Scientist: The target is a regulatory LuxR family protein from Pseudonocardiaceae: MQSRLSAESFSALSERELQVLEVIARDKTDREVARHLGIRERTVRAHVGRIIVKLGVASRVGAAVAFVRWNAGERGCDCSRVAEKPMVALVGGTPH

The starting design is a 77-residue minibinder: MSEEEERRDREILMEVITFGMELVKEVKENPEKKEEAKEFIRALFSLAEREAKGPETKRMVRNYMKLFMKIIDKIAQ

How does it sit?

Colleague: All structures and outcomes here are computed, not measured. Two binder helices cover a hydrophobic patch, with Ile12, Phe19, Phe40, Leu44, Leu47 and Ala48 against target Val61, Ala64, Val65 and Val68. Around it, binder Glu22, Arg50 and Glu51 form salt bridges with target Arg69, Asp27 and Arg60, respectively.

Scientist: With that as the template, what does A43L/A48G do?

Colleague: Predicted binding is weaker. In the template's second helix, Ala43 touches target Arg26 and Ala48 meets target Val61. The variant has no reliable pose, but leucine may crowd its neighbours, and glycine may loosen the helix.

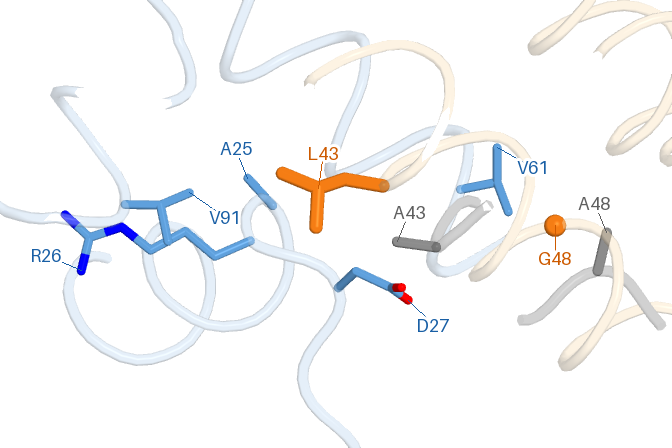
A43L/A48G near target Arg26 and Val61, with old side chains gray, new ones orange and target residues blue. The close-ups each come from a single predicted structure, whose polar contacts are dashed; the text goes by what most predictions agree on, which may be fewer bonds.

Scientist: And E11L/I12E/E15L/F19H, in the first helix?

Colleague: It underperforms in silico, and its placement is uncertain. Binder Ile12 normally covers target Val61, and Phe19 covers target Val65 and Val68. Polar replacements probably suit those valines poorly.

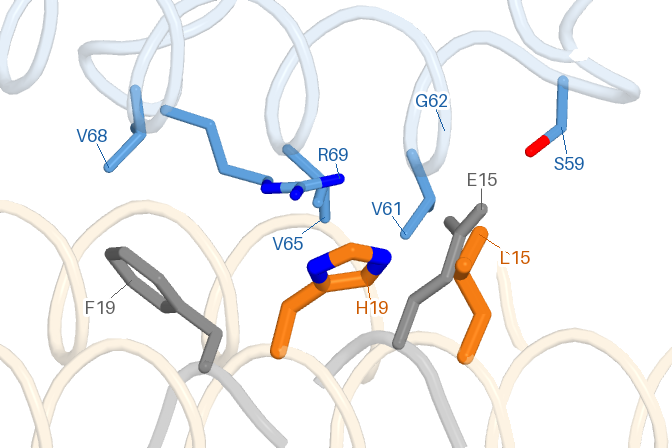
F19H and E15L near target Gly62, Val65 and Val68.

Scientist: What about A48D/E51D?

Colleague: This is expected to be a weaker binder. No clear pose emerges. Replacing binder Ala48 could press a charge against target Val61, while the shorter acid at 51 might alter the bridge to target Arg60.

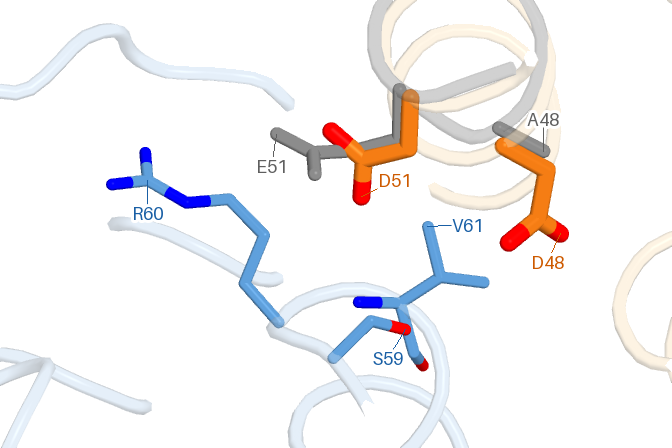
A48D/E51D laid onto the template's pose, near target Arg60 and Val61.

Scientist: How does A43D/E51K fare?

Colleague: Predicted binding is weaker, with no dependable placement. Lysine replaces the acid paired with target Arg60, so repulsion is plausible, though the aspartate introduced near target Arg26 may also matter.

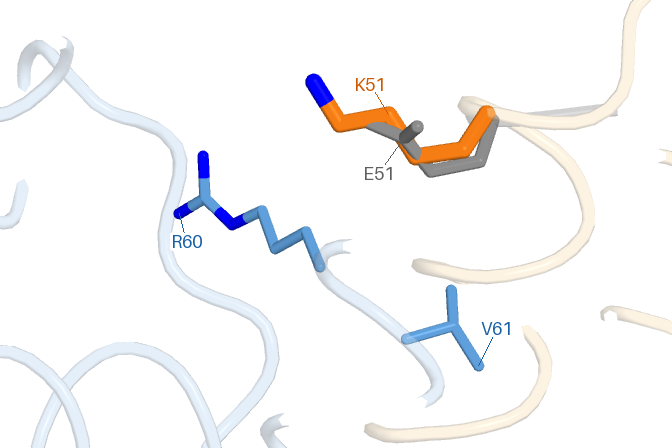
E51K beside target Arg60 and Val61.

Scientist: And E22D/L44F/S46G?

Colleague: It underperforms in silico. The mutations shorten the acid facing target Arg69, add bulk by target Ala64 and Val65, and remove the hydroxyl bonded to target Asp27. Without a trustworthy pose, any could be responsible.

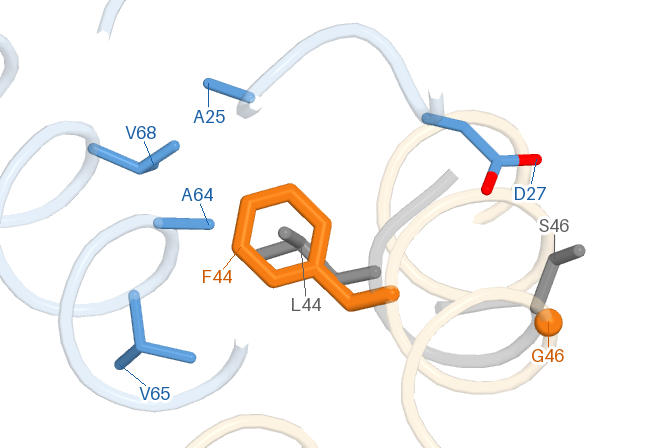
L44F and S46G near target Asp27, Ala64 and Val65.

Scientist: What happens with F40R/E51D?

Colleague: Predicted binding is far stronger, and this becomes the template. Binder Arg40 lies against target Val68 as phenylalanine did, Asp51 keeps the bridge to target Arg60 and the contact with Val61, and binder Leu47 now reaches target Ile24. The helix may sit more snugly, but such similar contacts hardly explain so large a gain, and neither mutation can be credited alone. In hindsight, A48D looks the likelier problem in A48D/E51D.

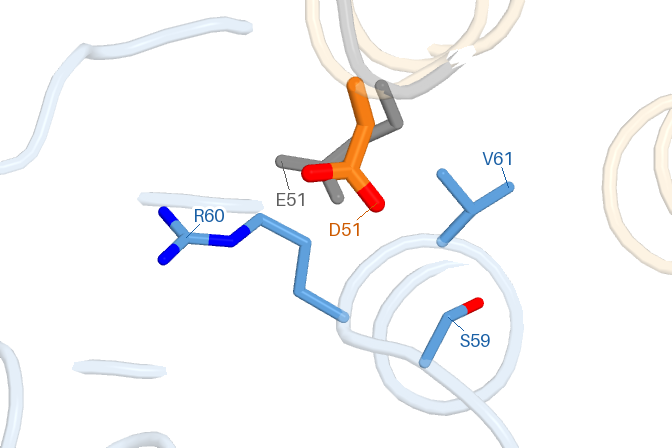
E51D beside target Ser59, Arg60 and Val61.

Scientist: From there, what does E15D/E36L/E39S do?

Colleague: It outperforms the template in silico and replaces it. Binder Leu36 meets target Cys79, whereas glutamate had no lasting contact. Asp15 only grazes target Gly62 and Val65, loosening the old Gly62 contact, and binder position 39 stays off the interface. The added hydrophobic contact may be what helps.

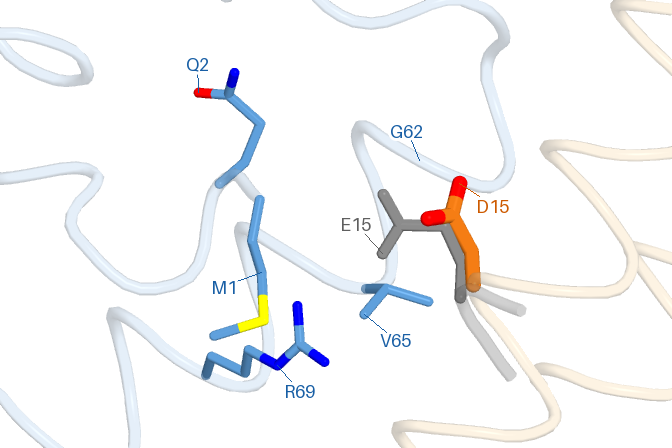
E15D near target Gly62 and Val65.

Scientist: And E4A/E11W/L23Q/L44I?

Colleague: This is expected to be a stronger binder, so all four mutations carry forward. Binder Trp11 keeps glutamate's contact with target Ala58 and adds Met1, perhaps because its broad ring covers more surface. Ile44 meets target Ala64 and Val65 just as leucine did, while binder positions 4 and 23 make no consistent contact.

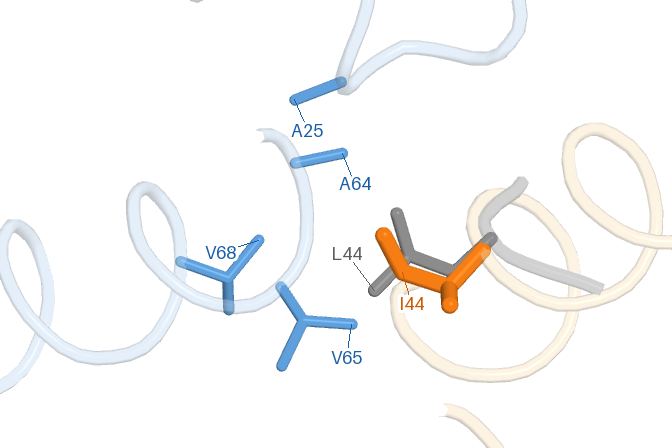
L44I beside target Ala64 and Val65.

Scientist: What about D15S/L47G?

Colleague: Predicted binding is far weaker, and the pose is unresolved. Binder Leu47 nestles among target Ile24, Arg60 and Val61, with its backbone hydrogen-bonded to Asp27. Glycine would empty that space, which probably costs more than changing the binder's peripheral Asp15.

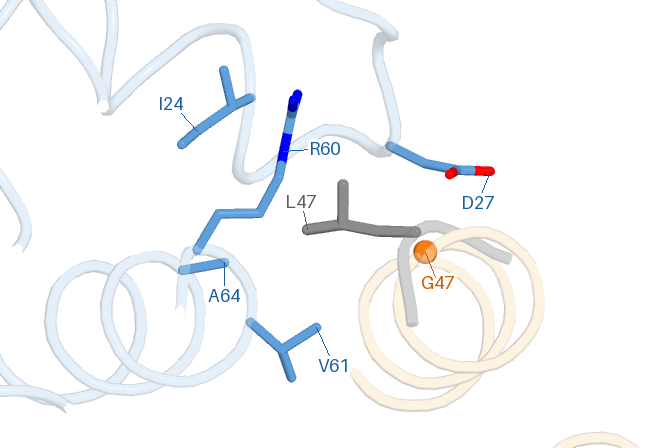
L47G near target Ile24, Arg60 and Val61.

Scientist: How does W11A/E22D/E32S/R40L compare?

Colleague: It underperforms in silico. Binder Ala11 loses target Met1 and only brushes Ala58. Asp22 still pairs with target Arg69, Leu40 still touches target Val68, and binder loop position 32 stays clear. Losing tryptophan's coverage is the most visible explanation, though it is not isolated.

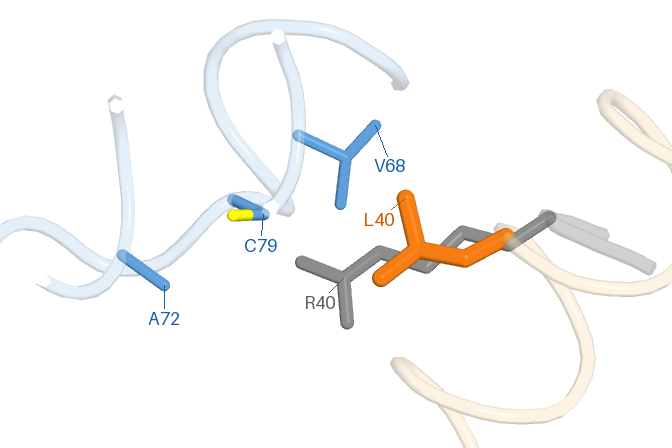
R40L near target Val68, Ala72 and Cys79.

Scientist: And V16W/F19W/R40A/R50N?

Colleague: This is expected to be a much weaker binder, with no convincing pose. Two tryptophans may overfill the space over target Val61, Val65 and Val68. Meanwhile, alanine offers target Val68 less surface, and asparagine cannot form arginine's salt bridge with target Asp27.

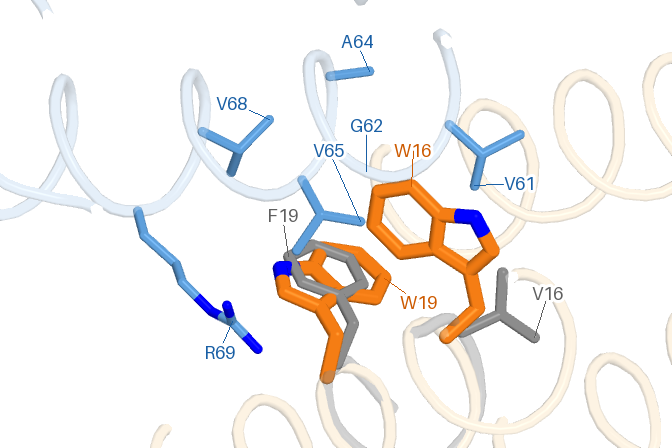
V16W and F19W laid onto the template's pose, near target Val61, Val65 and Val68.

Scientist: What does F19E/E22Y/L47K/D51S give?

Colleague: Much weaker predicted binding, and the design cannot be placed reliably. Two central hydrophobic binder residues become charged, and the acids paired with target Arg69 and Arg60 disappear. Both packing and charge pairing probably suffer.

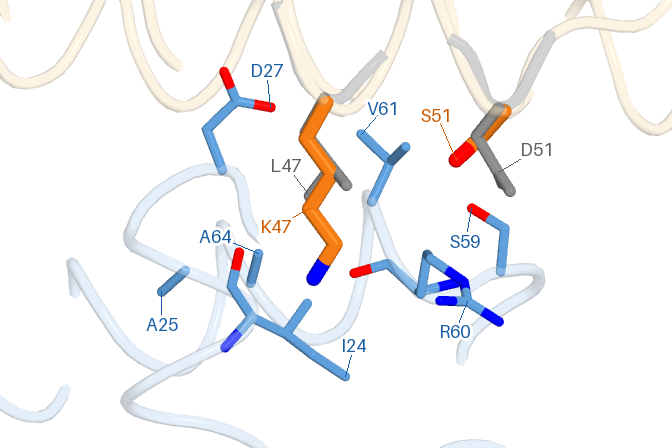
L47K and D51S laid onto the template's pose, near target Ile24, Arg60 and Val61.

Scientist: And V16Y/A48Y?

Colleague: It underperforms badly in silico. Binder Ala48 sits against target Val61, which binder Val16 just skims. The new contacts are uncertain, but two tyrosines may simply need more room than there is.

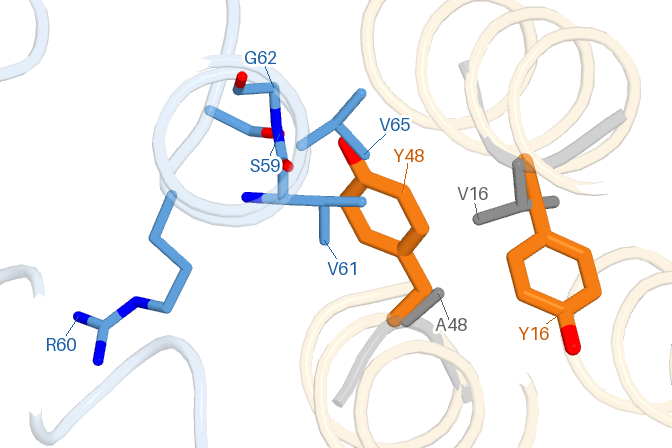
V16Y/A48Y laid onto the template's pose, around target Val61.

Scientist: How about D15I/F19Y/E22D/L47V?

Colleague: Predicted binding is far weaker, with no settled pose. Valine may fall short of target Ile24, and tyrosine brings a hydroxyl toward target Val65 and Val68. Binder Asp22 keeps its bridge in an earlier design, so it is a less obvious suspect, and the effect of Ile15 is unknown.

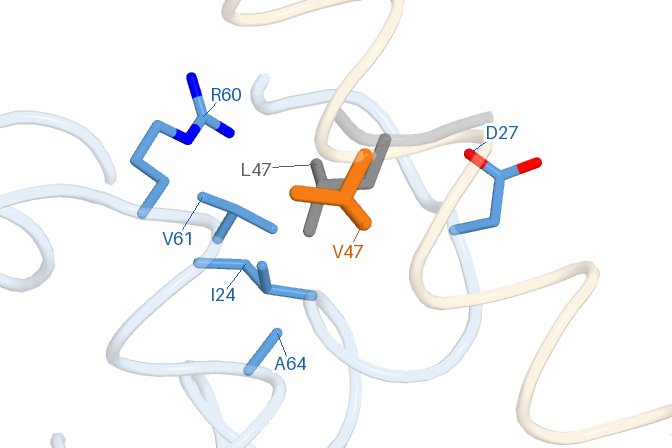
L47V near target Ile24, Arg60 and Val61.

Scientist: What happens with R8V/E22W/I44L/R50Q?

Colleague: It is expected to be a far weaker binder. The pose shifts, and binder positions 8 and 12 lose target Ser59. Trp22 lies against target Val68, Arg69 and Ala72 but forfeits the salt bridge. Gln50 loses target Asp27 and scarcely reaches Thr29, while binder Leu44 preserves isoleucine's contacts. The extra packing apparently cannot repay these losses.

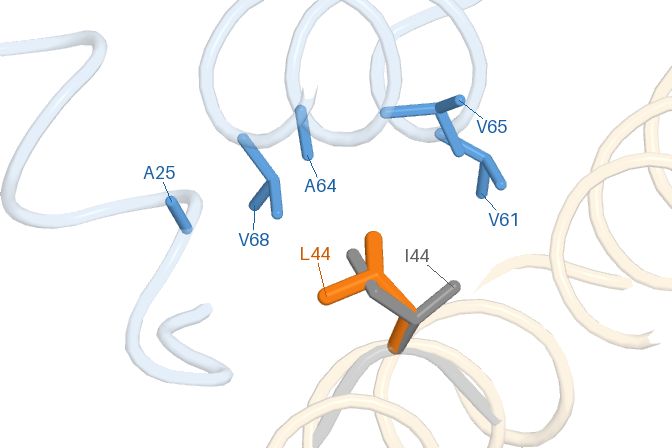
I44L near target Ala64 and Val65, with the old binder laid onto the new pose.

Scientist: And I44T/S46D?

Colleague: It underperforms by a wide margin in silico. Binder Thr44 keeps target Val65 but loses Ala64, and Asp46 puts a negative charge beside target Asp27, where serine made a hydrogen bond. Contacts with target Ser59 and Ile24 also vanish, suggesting that repulsion and thinner packing unsettle the wider interface.

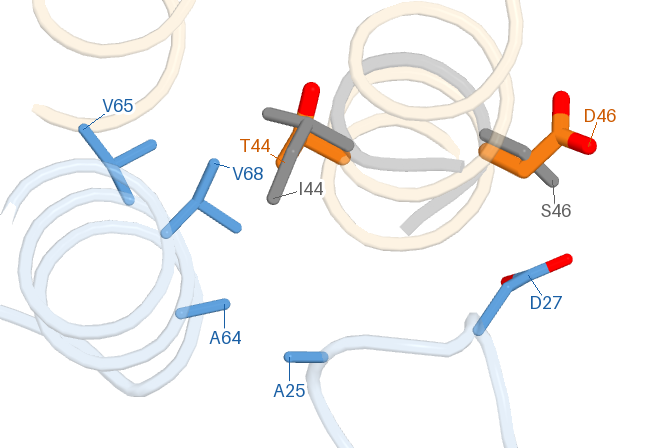
I44T/S46D near target Asp27, Ala64 and Val65.

Scientist: Which design comes out best overall?

Colleague: The one carrying E4A/E11W/E15D/L23Q/E36L/E39S/F40R/L44I/E51D. Its predicted binding is far stronger than the starting design's, and its interface is modelled with confidence: MSEAEERRDRWILMDVITFGMEQVKEVKENPEKKELAKSRIRAIFSLAERDAKGPETKRMVRNYMKLFMKIIDKIAQ

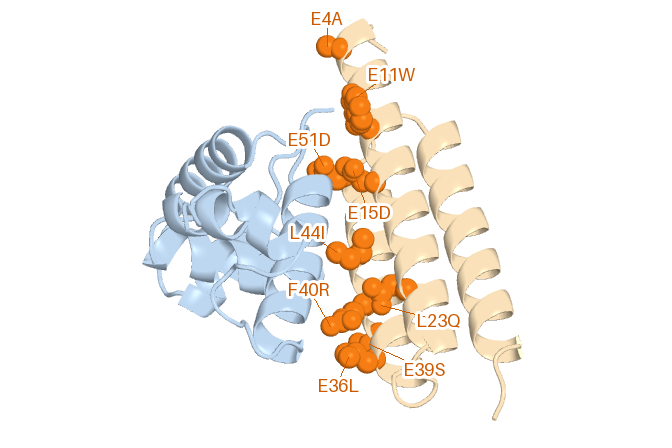
The final complex, with the target pale blue, the binder pale orange and the mutated side chains as orange spheres.

Scientist: So what does this target want from a binder?

Colleague: The predictions favor closely fitted hydrophobic side chains over target Val61, Ala64, Val65 and Val68: binder Ile12, Phe19, isoleucine or leucine at 44, Leu47 reaching toward target Ile24, and a small Ala48. At the margins, they favor designs with Trp11 on target Met1 and Ala58, Arg8 on target Ser59, and Arg40 along target Val68.

They also favor a complementary polar rim, with binder acids at 22 and 51 facing target Arg69 and Arg60, and binder Ser46 and Arg50 engaging target Asp27. They disfavor designs that put charge or oversized rings in the hydrophobic centre, glycine in the second helix, or like charges beside target Asp27 or Arg60. Because every design changes several residues, each single-position preference remains an inference.